A histidine on one of the target's loops sat at the middle of a small web of contacts in the starting model, with a binder arginine lying against it and hydrogen bonding to it. The target was an Imm32 family immunity protein from Xanthomonadaceae, possibly just one domain of it, and the design was a 93-residue minibinder. The structures and binding changes described here all came from computer prediction, and none was measured at the bench.

Target sequence: MTEISAIVEAVKLQYGNAGGAVASFIEIRDNGHEVVVGANRAGLLQLAVDLLVLADQGVKGSHVHIDEHSNADVAERALVLRLSDANEA

Starting design: PTKAERAEIGLRRVVEEIKRGPADEPTIFEVKQKLSLIANAATEATAERVRRSFERAFREAMAEIRPKLSADQIEDLEGAYERGLRDIRRAAQ

Co-folded model of the target and the binder:
């Protein structure tokens, strides 16, 4: 899907301009009744790219881990974003 | 560890998963995601160091998993590598 790919590149350009001066920050906090994903602007854009790429280029079962071994700076709980076939169920 | 170093650890974990099991498309997608995370950790100040680490990480990963990859999968991962290099160059400017 070339349109989504063009959007991804545009977001990366915006993130690159900000990322040269400001590092992304992403945290995941779990307070027992909800999980809060907090991020600065660069971090939110990075997450948006991950979601867009997953939707555009993933196949059933493709996933992105968001934890301290990926793009989270703080992760009280790991998150997994997964492309599913829920519409078939 | 730096963001790039954490992402490199994540990449090695996915590589080990491929070595123990199939190189299916969701797992290949995860390799591409980890490559992107390493590349996107680059800033203007760190771009040269991140580029060297990115190139090394890719070469090491491919050396371990290439026997399990189809020609199309190799081409796909090489495309992800080139996109990562472009992202690092963009950060350097």
């Amino acid at each position: 899907m070339t349109e989504i790919s063009a959007i991804v590149e545009a977001v990366k350009l915006q993130y690159g301009n900000a990322g040269g001066a400001v590092a992304s920050f992403i945290e995941i906090r779990d307070n027992g009744h909800e999980v809060v994903v907090g991020a600065n602007r660069a971090g939110l854009l990075q997450l948006a790219v991950d979601l867009l790429v997953l939707a555009d280029q993933g196949v059933k079962g493709s996933h992105v881990h968001i934890d301290e071994h990926s793009n989270a700076d703080v992760a009280e709980r790991a998150l997994v974003l997964r492309l599913s076939d829920a519409n078939e169920a | 560890p730096t963001k790039a170093e954490r992402a490199e650890i994540g990449l090695r974990r996915v590589v080990e998963e491929i070595k123990r099991g199939p190189a299916d498309e969701p797992t290949i997608f995860e390799v591409k995601q980890k490559l992107s995370l390493i590349a996107n950790a680059a800033t203007e100040a760190t771009a040269e160091r991140v580029r060297r680490s990115f190139e090394r990480a890719f070469r090491e990963a491919m050396a371990e998993i290439r026997p399990k990859l189809s020609a199309d999968q190799i081409e796909d991962l090489e495309g992800a590598y080139e996109r990562g290099l472009r992202d690092i160059r963009r950060a350097a400017q």

That histidine was the target's His69, and its partner was Arg13 on the binder's first helix. The second helix ran past a target helix carrying Val53 and Leu54 and along the strand containing His63, Val64 and His65. The fourth helix formed salt bridges with the target's Glu9 and Lys12. Every substitution was made in the binder and compared with the reference, meaning the best design up to that point.

Trial 1 changed lysine 34 to histidine, and predicted affinity stayed about the same. Lys34, on the second helix, only grazed the target's His69 and Ser70, and the histidine did likewise. With so little contact either way, the exchange probably had little to disturb, and lysine stayed.

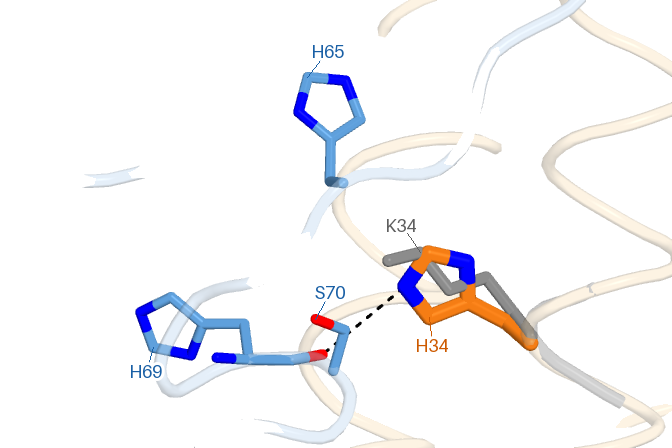
Lysine 34 to histidine near the target's His65, His69 and Ser70, with the old side chain in gray, the new one in orange and target residues in blue. Throughout, dashed lines are the polar contacts of just the one model drawn; only those that persist from model to model count as bonds in the text.

In trial 2, phenylalanine 29 to glycine made the design far less likely to bind, by the model. Phe29 had reached from the second helix into a patch formed by the target's Val53, Leu54, Gln57, Gly58, Ser62 and His63. The variant could not be placed reliably on the target. Glycine has no side chain to cover that surface and also favors helices poorly, so either effect could have contributed.

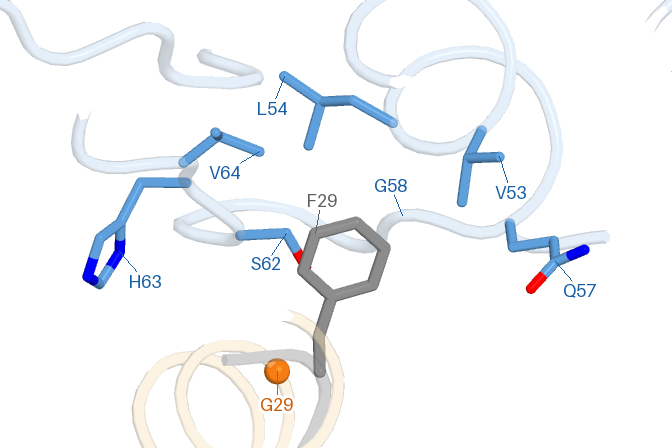
Phenylalanine 29 to glycine, with the target's Val53, Leu54, Gln57 and Ser62.

Trial 3 combined arginine 13 to tyrosine, glutamate 30 to valine and aspartate 87 to valine, a set that was expected to hurt. In the reference, Arg13 hydrogen bonded to the target's His69, Glu30 to its His63 and His65, and Asp87 formed a salt bridge with its Lys12. The model found no dependable arrangement for the variant. Polar contacts on three helices were altered at once, so the loss could not be assigned to any one of them.

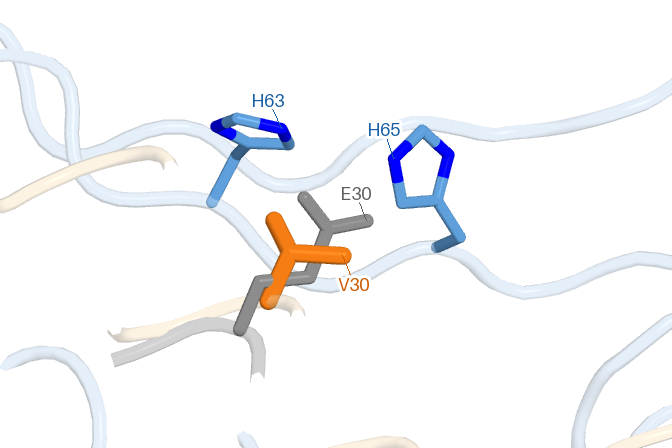
Glutamate 30 to valine beside the target's His63 and His65.

Proline 26 to leucine, in trial 4, left predicted affinity essentially unchanged. Both side chains rested against the target's Val59, Gly61 and Ser62, suggesting that either nonpolar shape suited the spot. Elsewhere, the binder's Arg6 traded its salt bridge with the target's Asp73 for backbone hydrogen bonds, while the bonds from Arg13 to His69 and from Glu30 to His65 disappeared. Proline was kept.

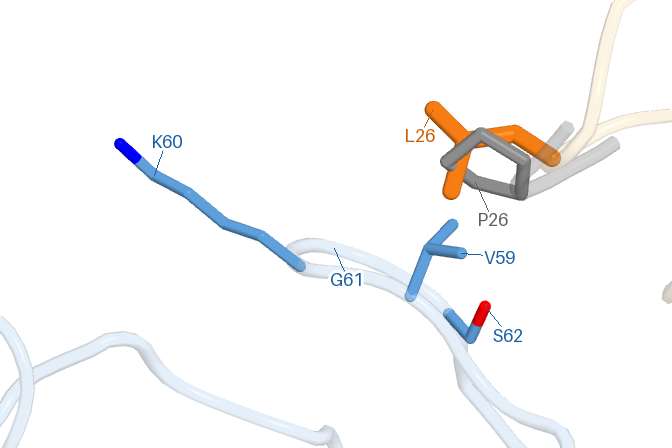
Proline 26 to leucine next to the target's Val59, Gly61 and Ser62.

Trial 5 took phenylalanine 29 to arginine and was predicted to destabilize the complex severely. No trustworthy binding geometry emerged. Arginine is long enough to reach the patch the ring had covered, but it would bring a charged group up against the target's Val53 and Leu54. Removing water from that charge is costly, which may be why length alone was not enough.

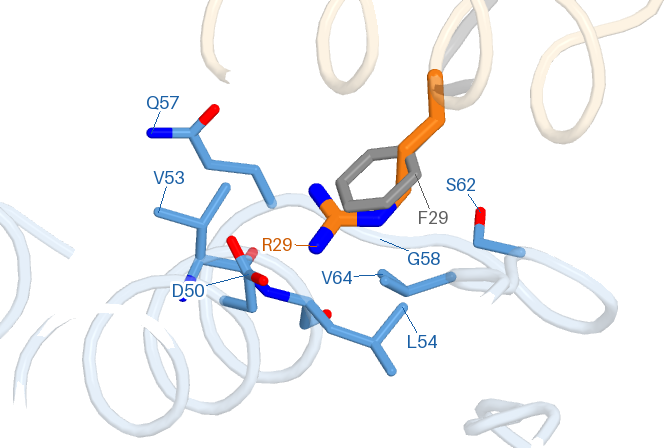
Phenylalanine 29 to arginine, overlaid on the reference pose, near the target's Asp50, Val53, Leu54 and Val64.

Trial 6 made the substitutions proline 26 to leucine, glutamate 30 to glutamine and leucine 37 to isoleucine, and predicted affinity decreased. The variant's position was too uncertain to read contacts from. Leucine at 26 had been tolerated alone, so suspicion fell on the other two: Glu30 had bonded to the target's strand histidines, and Leu37 had lain against its Ser70 and Asn71. This trial could not separate them or exclude a combined effect.

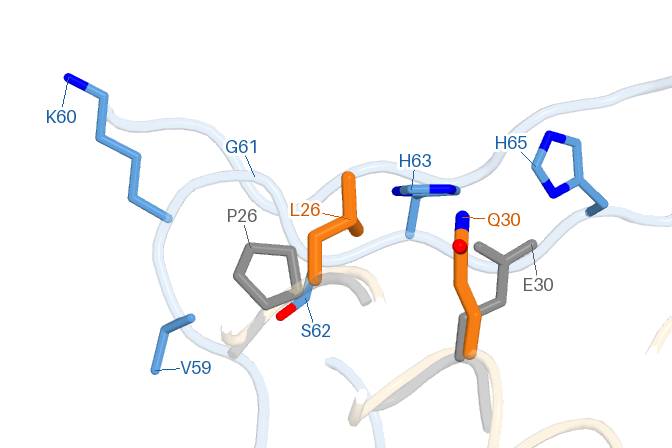
Proline 26 to leucine and glutamate 30 to glutamine, overlaid on the reference pose, with the target's Val59, Ser62, His63 and His65.

With phenylalanine 29 to tyrosine in trial 7, the design was about as likely to bind as before, by the model. The ring still covered the target's Val53, Leu54, Gly58 and Ser62, and now met Val64 in place of Gln57 and His63. Tyr29 also hydrogen bonded to the backbone of Leu54. A hydroxyl has to give up water to make such a bond, which may explain the lack of a net gain. The reference kept phenylalanine.

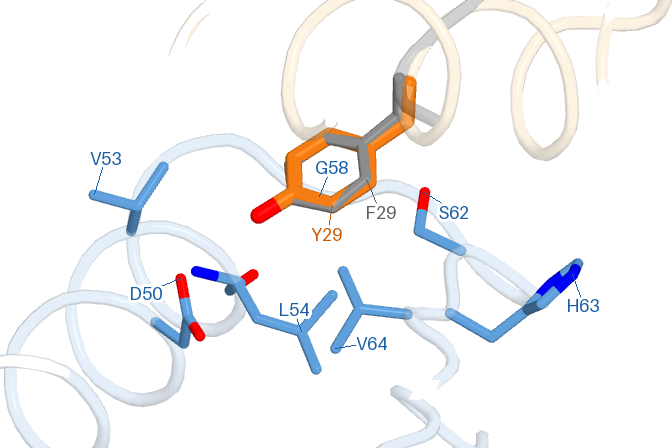
Phenylalanine 29 to tyrosine among the target's Val53, Leu54, Ser62 and Val64.

Trial 8 brought together lysine 3 to isoleucine, arginine 13 to leucine and glutamine 33 to arginine, with no clear change in predicted affinity. Position 3 lost its salt bridge to the target's Asp73, and the binder's new Leu13 touched His69 without hydrogen bonding to it. Arg33 left the target's Val64 for Val53 and formed a salt bridge with Asp50. Gains and losses may have cancelled, though none was isolated, and the set was not carried forward.

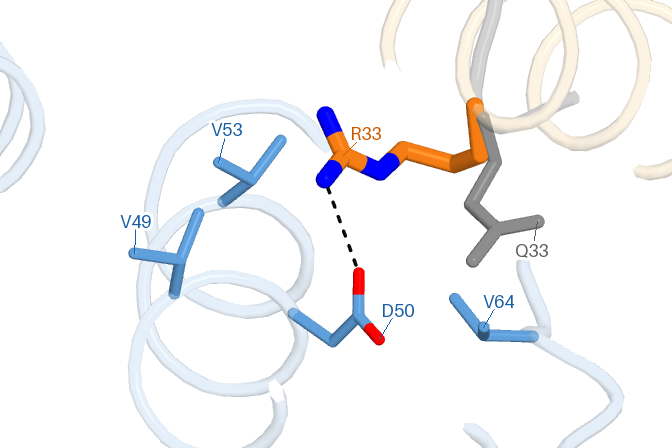
Glutamine 33 to arginine near the target's Asp50, Val53 and Val64.

In trial 9, phenylalanine 29 to valine was expected to hurt badly, and the model could not settle on a convincing complex. Valine is nonpolar, but it is short and branches right next to the backbone. It probably could not span the distance to the target's Leu54 and its neighbors as the aromatic rings had, and its shape is also less comfortable in a helix.

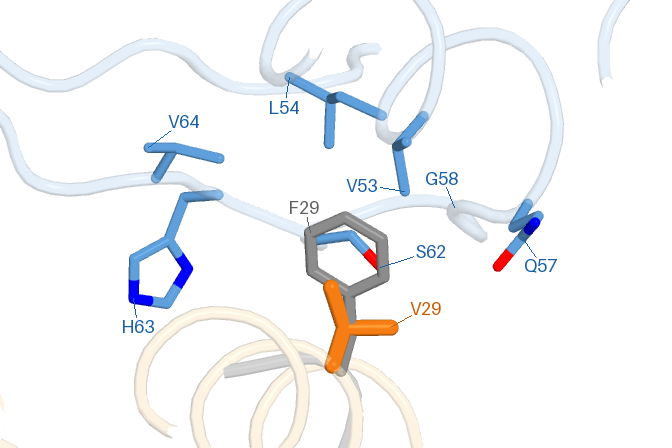
Phenylalanine 29 to valine, overlaid on the reference pose, with the target's Val53, Leu54, Gln57 and Ser62.

Trial 10 changed glutamine 33 to histidine, which was predicted to stabilize the complex. Gln33, a turn along the helix from Phe29, had simply leaned on the target's Val64. His33 kept that contact and added a hydrogen bond to the target's Asp50. A flat ring with a hydrogen bond donor plausibly suited a site with a nonpolar residue on one side and an acid on the other. This design became the reference.

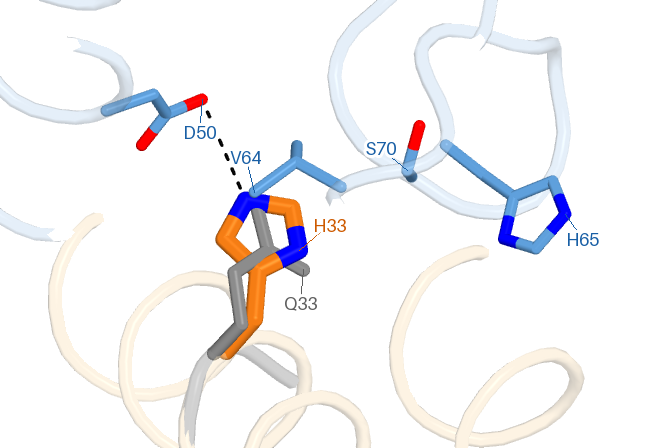
Glutamine 33 to histidine with the target's Asp50, Val64 and His65.

Phenylalanine 29 to leucine, in trial 11, was expected neither to help nor to hurt. Of the broad patch under the ring, leucine retained only the target's Leu54. The binder's Lys32 gained a hydrogen bond to the target's Gln57, and Glu30 lost its bond to His65. Set beside glycine, valine and arginine, this suggested that the position needed an uncharged side chain long enough to reach Leu54, aromatic or not. Phenylalanine remained in the reference.

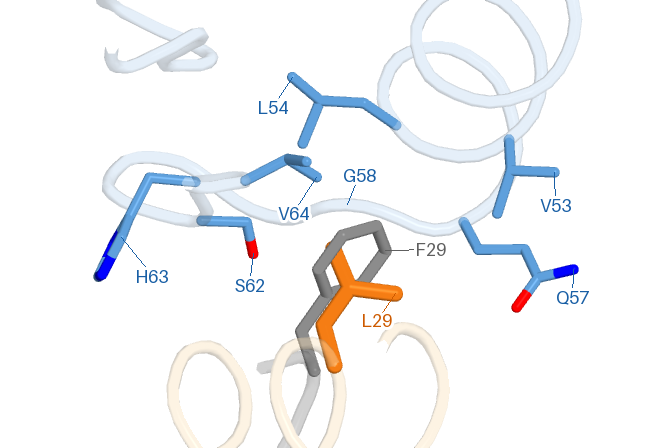
Phenylalanine 29 to leucine facing the target's Val53, Leu54 and Gln57.

Trial 12 replaced alanine 7 with isoleucine, and predicted affinity increased. Ala7, on the first helix, had only brushed the target's His69, whereas Ile7 made firm contact with Ser70. The binder's Lys3 also settled against the target's Asn71, hydrogen bonding to its backbone and to Ser24. The larger side chain seemed to fill a gap between helix and loop, and the design became the new reference.

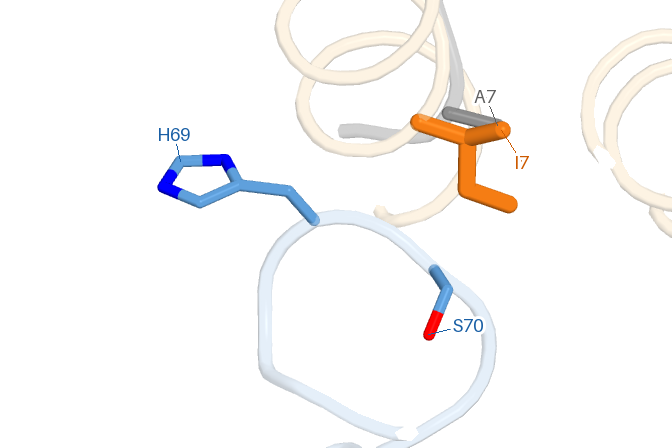
Alanine 7 to isoleucine beside the target's His69 and Ser70.

In trial 13, isoleucine 7 to serine made binding less likely, by the model. Serine only skimmed the target's His69 and Ser70, much as alanine had fallen short of the loop. The binder's Lys3 no longer lay against Asn71, and Arg6 lost hydrogen bonds to the target's His69 and Ala72. Both small residues had now fared worse than isoleucine, supporting the idea that bulk mattered here, and isoleucine stayed.

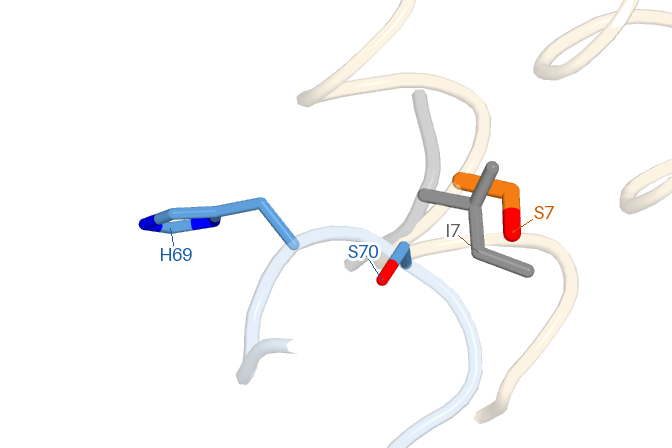
Isoleucine 7 to serine beside the target's His69 and Ser70.

Trial 14, arginine 90 to glutamate, was predicted to destabilize the complex. From the fourth helix, Arg90 had formed a salt bridge with the target's Glu9 and rested on its Leu13. Glu90 made no lasting contact. The reversal removed an attraction and put a negative charge near an acidic target residue, a likely reason for the decline, so arginine was retained.

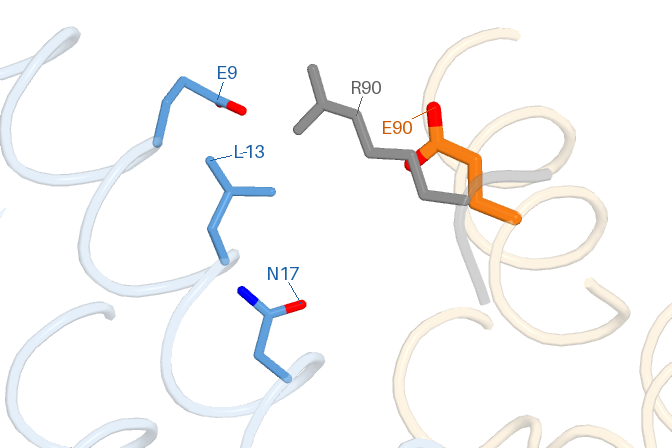
Arginine 90 to glutamate near the target's Glu9, Leu13 and Asn17.

Predicted affinity decreased with lysine 34 to threonine in trial 15. In this reference, Lys34 hydrogen bonded to the backbone of the target's His69, while threonine had no persistent contact with the target. Histidine had been tolerated here, but in a design where the lysine had not made that bond. Threonine's shorter reach or its poorer fit in a helix could have been responsible, and it was not adopted.

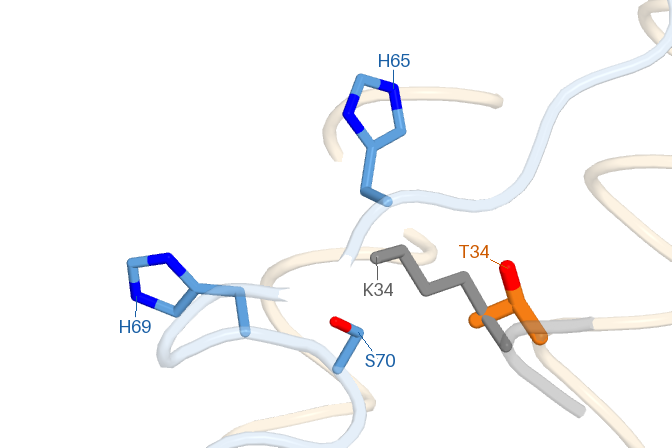
Lysine 34 to threonine near the target's His65, His69 and Ser70.

Trial 16 combined alanine 4 to leucine, phenylalanine 29 to leucine and threonine 43 to proline, and together they were expected to help. Position 4 made no stable target contact before or after, and Leu29 again kept only the target's Leu54. In the binder loop after the second helix, Thr43 had just grazed the target's Gly20, but Pro43 lay against Ala21, Val22 and Ala23.

That new nonpolar contact made proline a plausible contributor, although it was never tested alone. Other contacts moved too: the binder's Glu25 met the target's Val59, Arg6 lost its salt bridge to Asp73, and Lys34 lost its backbone hydrogen bond. All three substitutions passed into the reference.

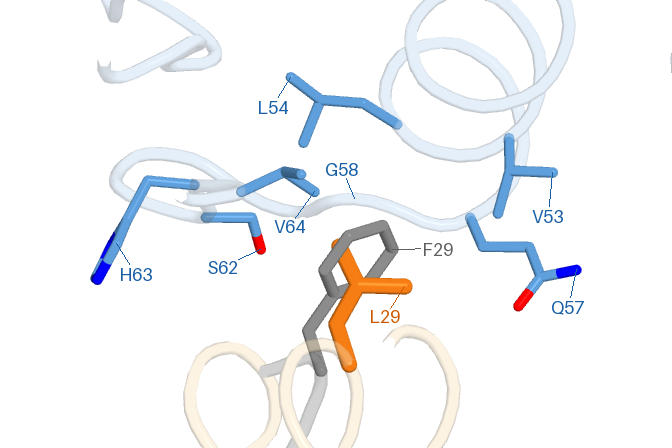
Phenylalanine 29 to leucine with the target's Val53, Leu54, Gln57 and Val64.

Trial 17 changed glutamate 30 to glutamine, and predicted affinity fell steeply. Glu30 had hydrogen bonded to the target's His63 and His65. In the variant the binder shifted, so that Gln30 bonded to the target's Asp50 and touched Val64, while the binder's Lys3 lost its hold on Asn71 and Asp73. Glutamine is nearly the same size but swaps the charged carboxylate for a neutral amide. The carboxylate therefore seemed to hold the helix in register, consistent with the poor predictions for both combinations that had replaced it.

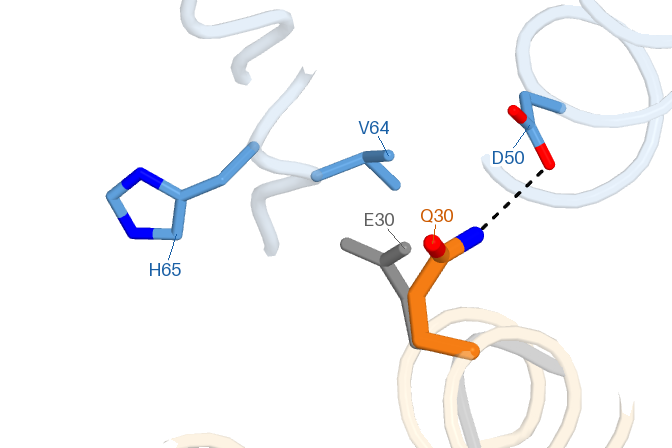
Glutamate 30 to glutamine, with the two binders superimposed, near the target's Asp50, Val64 and His65.

The best design overall was the one from trial 16, carrying Leu4, Ile7, Leu29, His33 and Pro43. By the model it was far more likely to bind than the starting design, and its interface was predicted with confidence.

Final design: PTKLERIEIGLRRVVEEIKRGPADEPTILEVKHKLSLIANAAPEATAERVRRSFERAFREAMAEIRPKLSADQIEDLEGAYERGLRDIRRAAQ

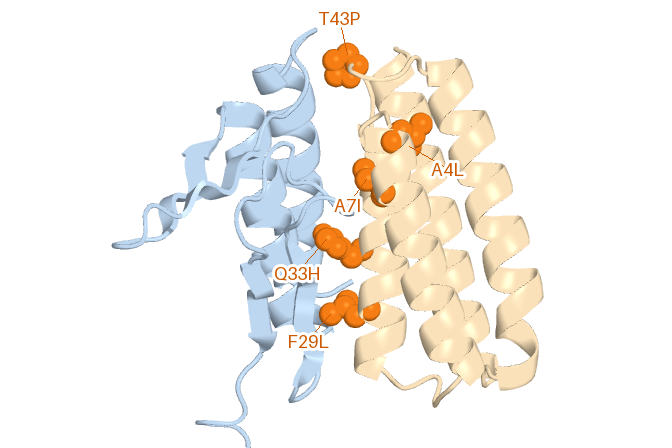
The final complex, with the target in pale blue, the binder in pale orange and side chains that differ from the start as orange spheres.

For this target, the predictions favored an interface centered on the binder's second helix: leucine or an aromatic ring at 29 to reach the target's Leu54, glutamate at 30 for its His63 and His65, and histidine at 33 between its Asp50 and Val64. Around that core they favored isoleucine at 7 against the target's Ser70, lysine at 34 beside the same loop, and arginine at 90 facing its Glu9. Position 26 accepted proline or leucine, and proline at 43 had support only as part of a combination. The choices to avoid, by the model, were glycine, valine or arginine at 29, loss of the carboxylate at 30, a small side chain at 7, threonine at 34 and a negative charge at 90.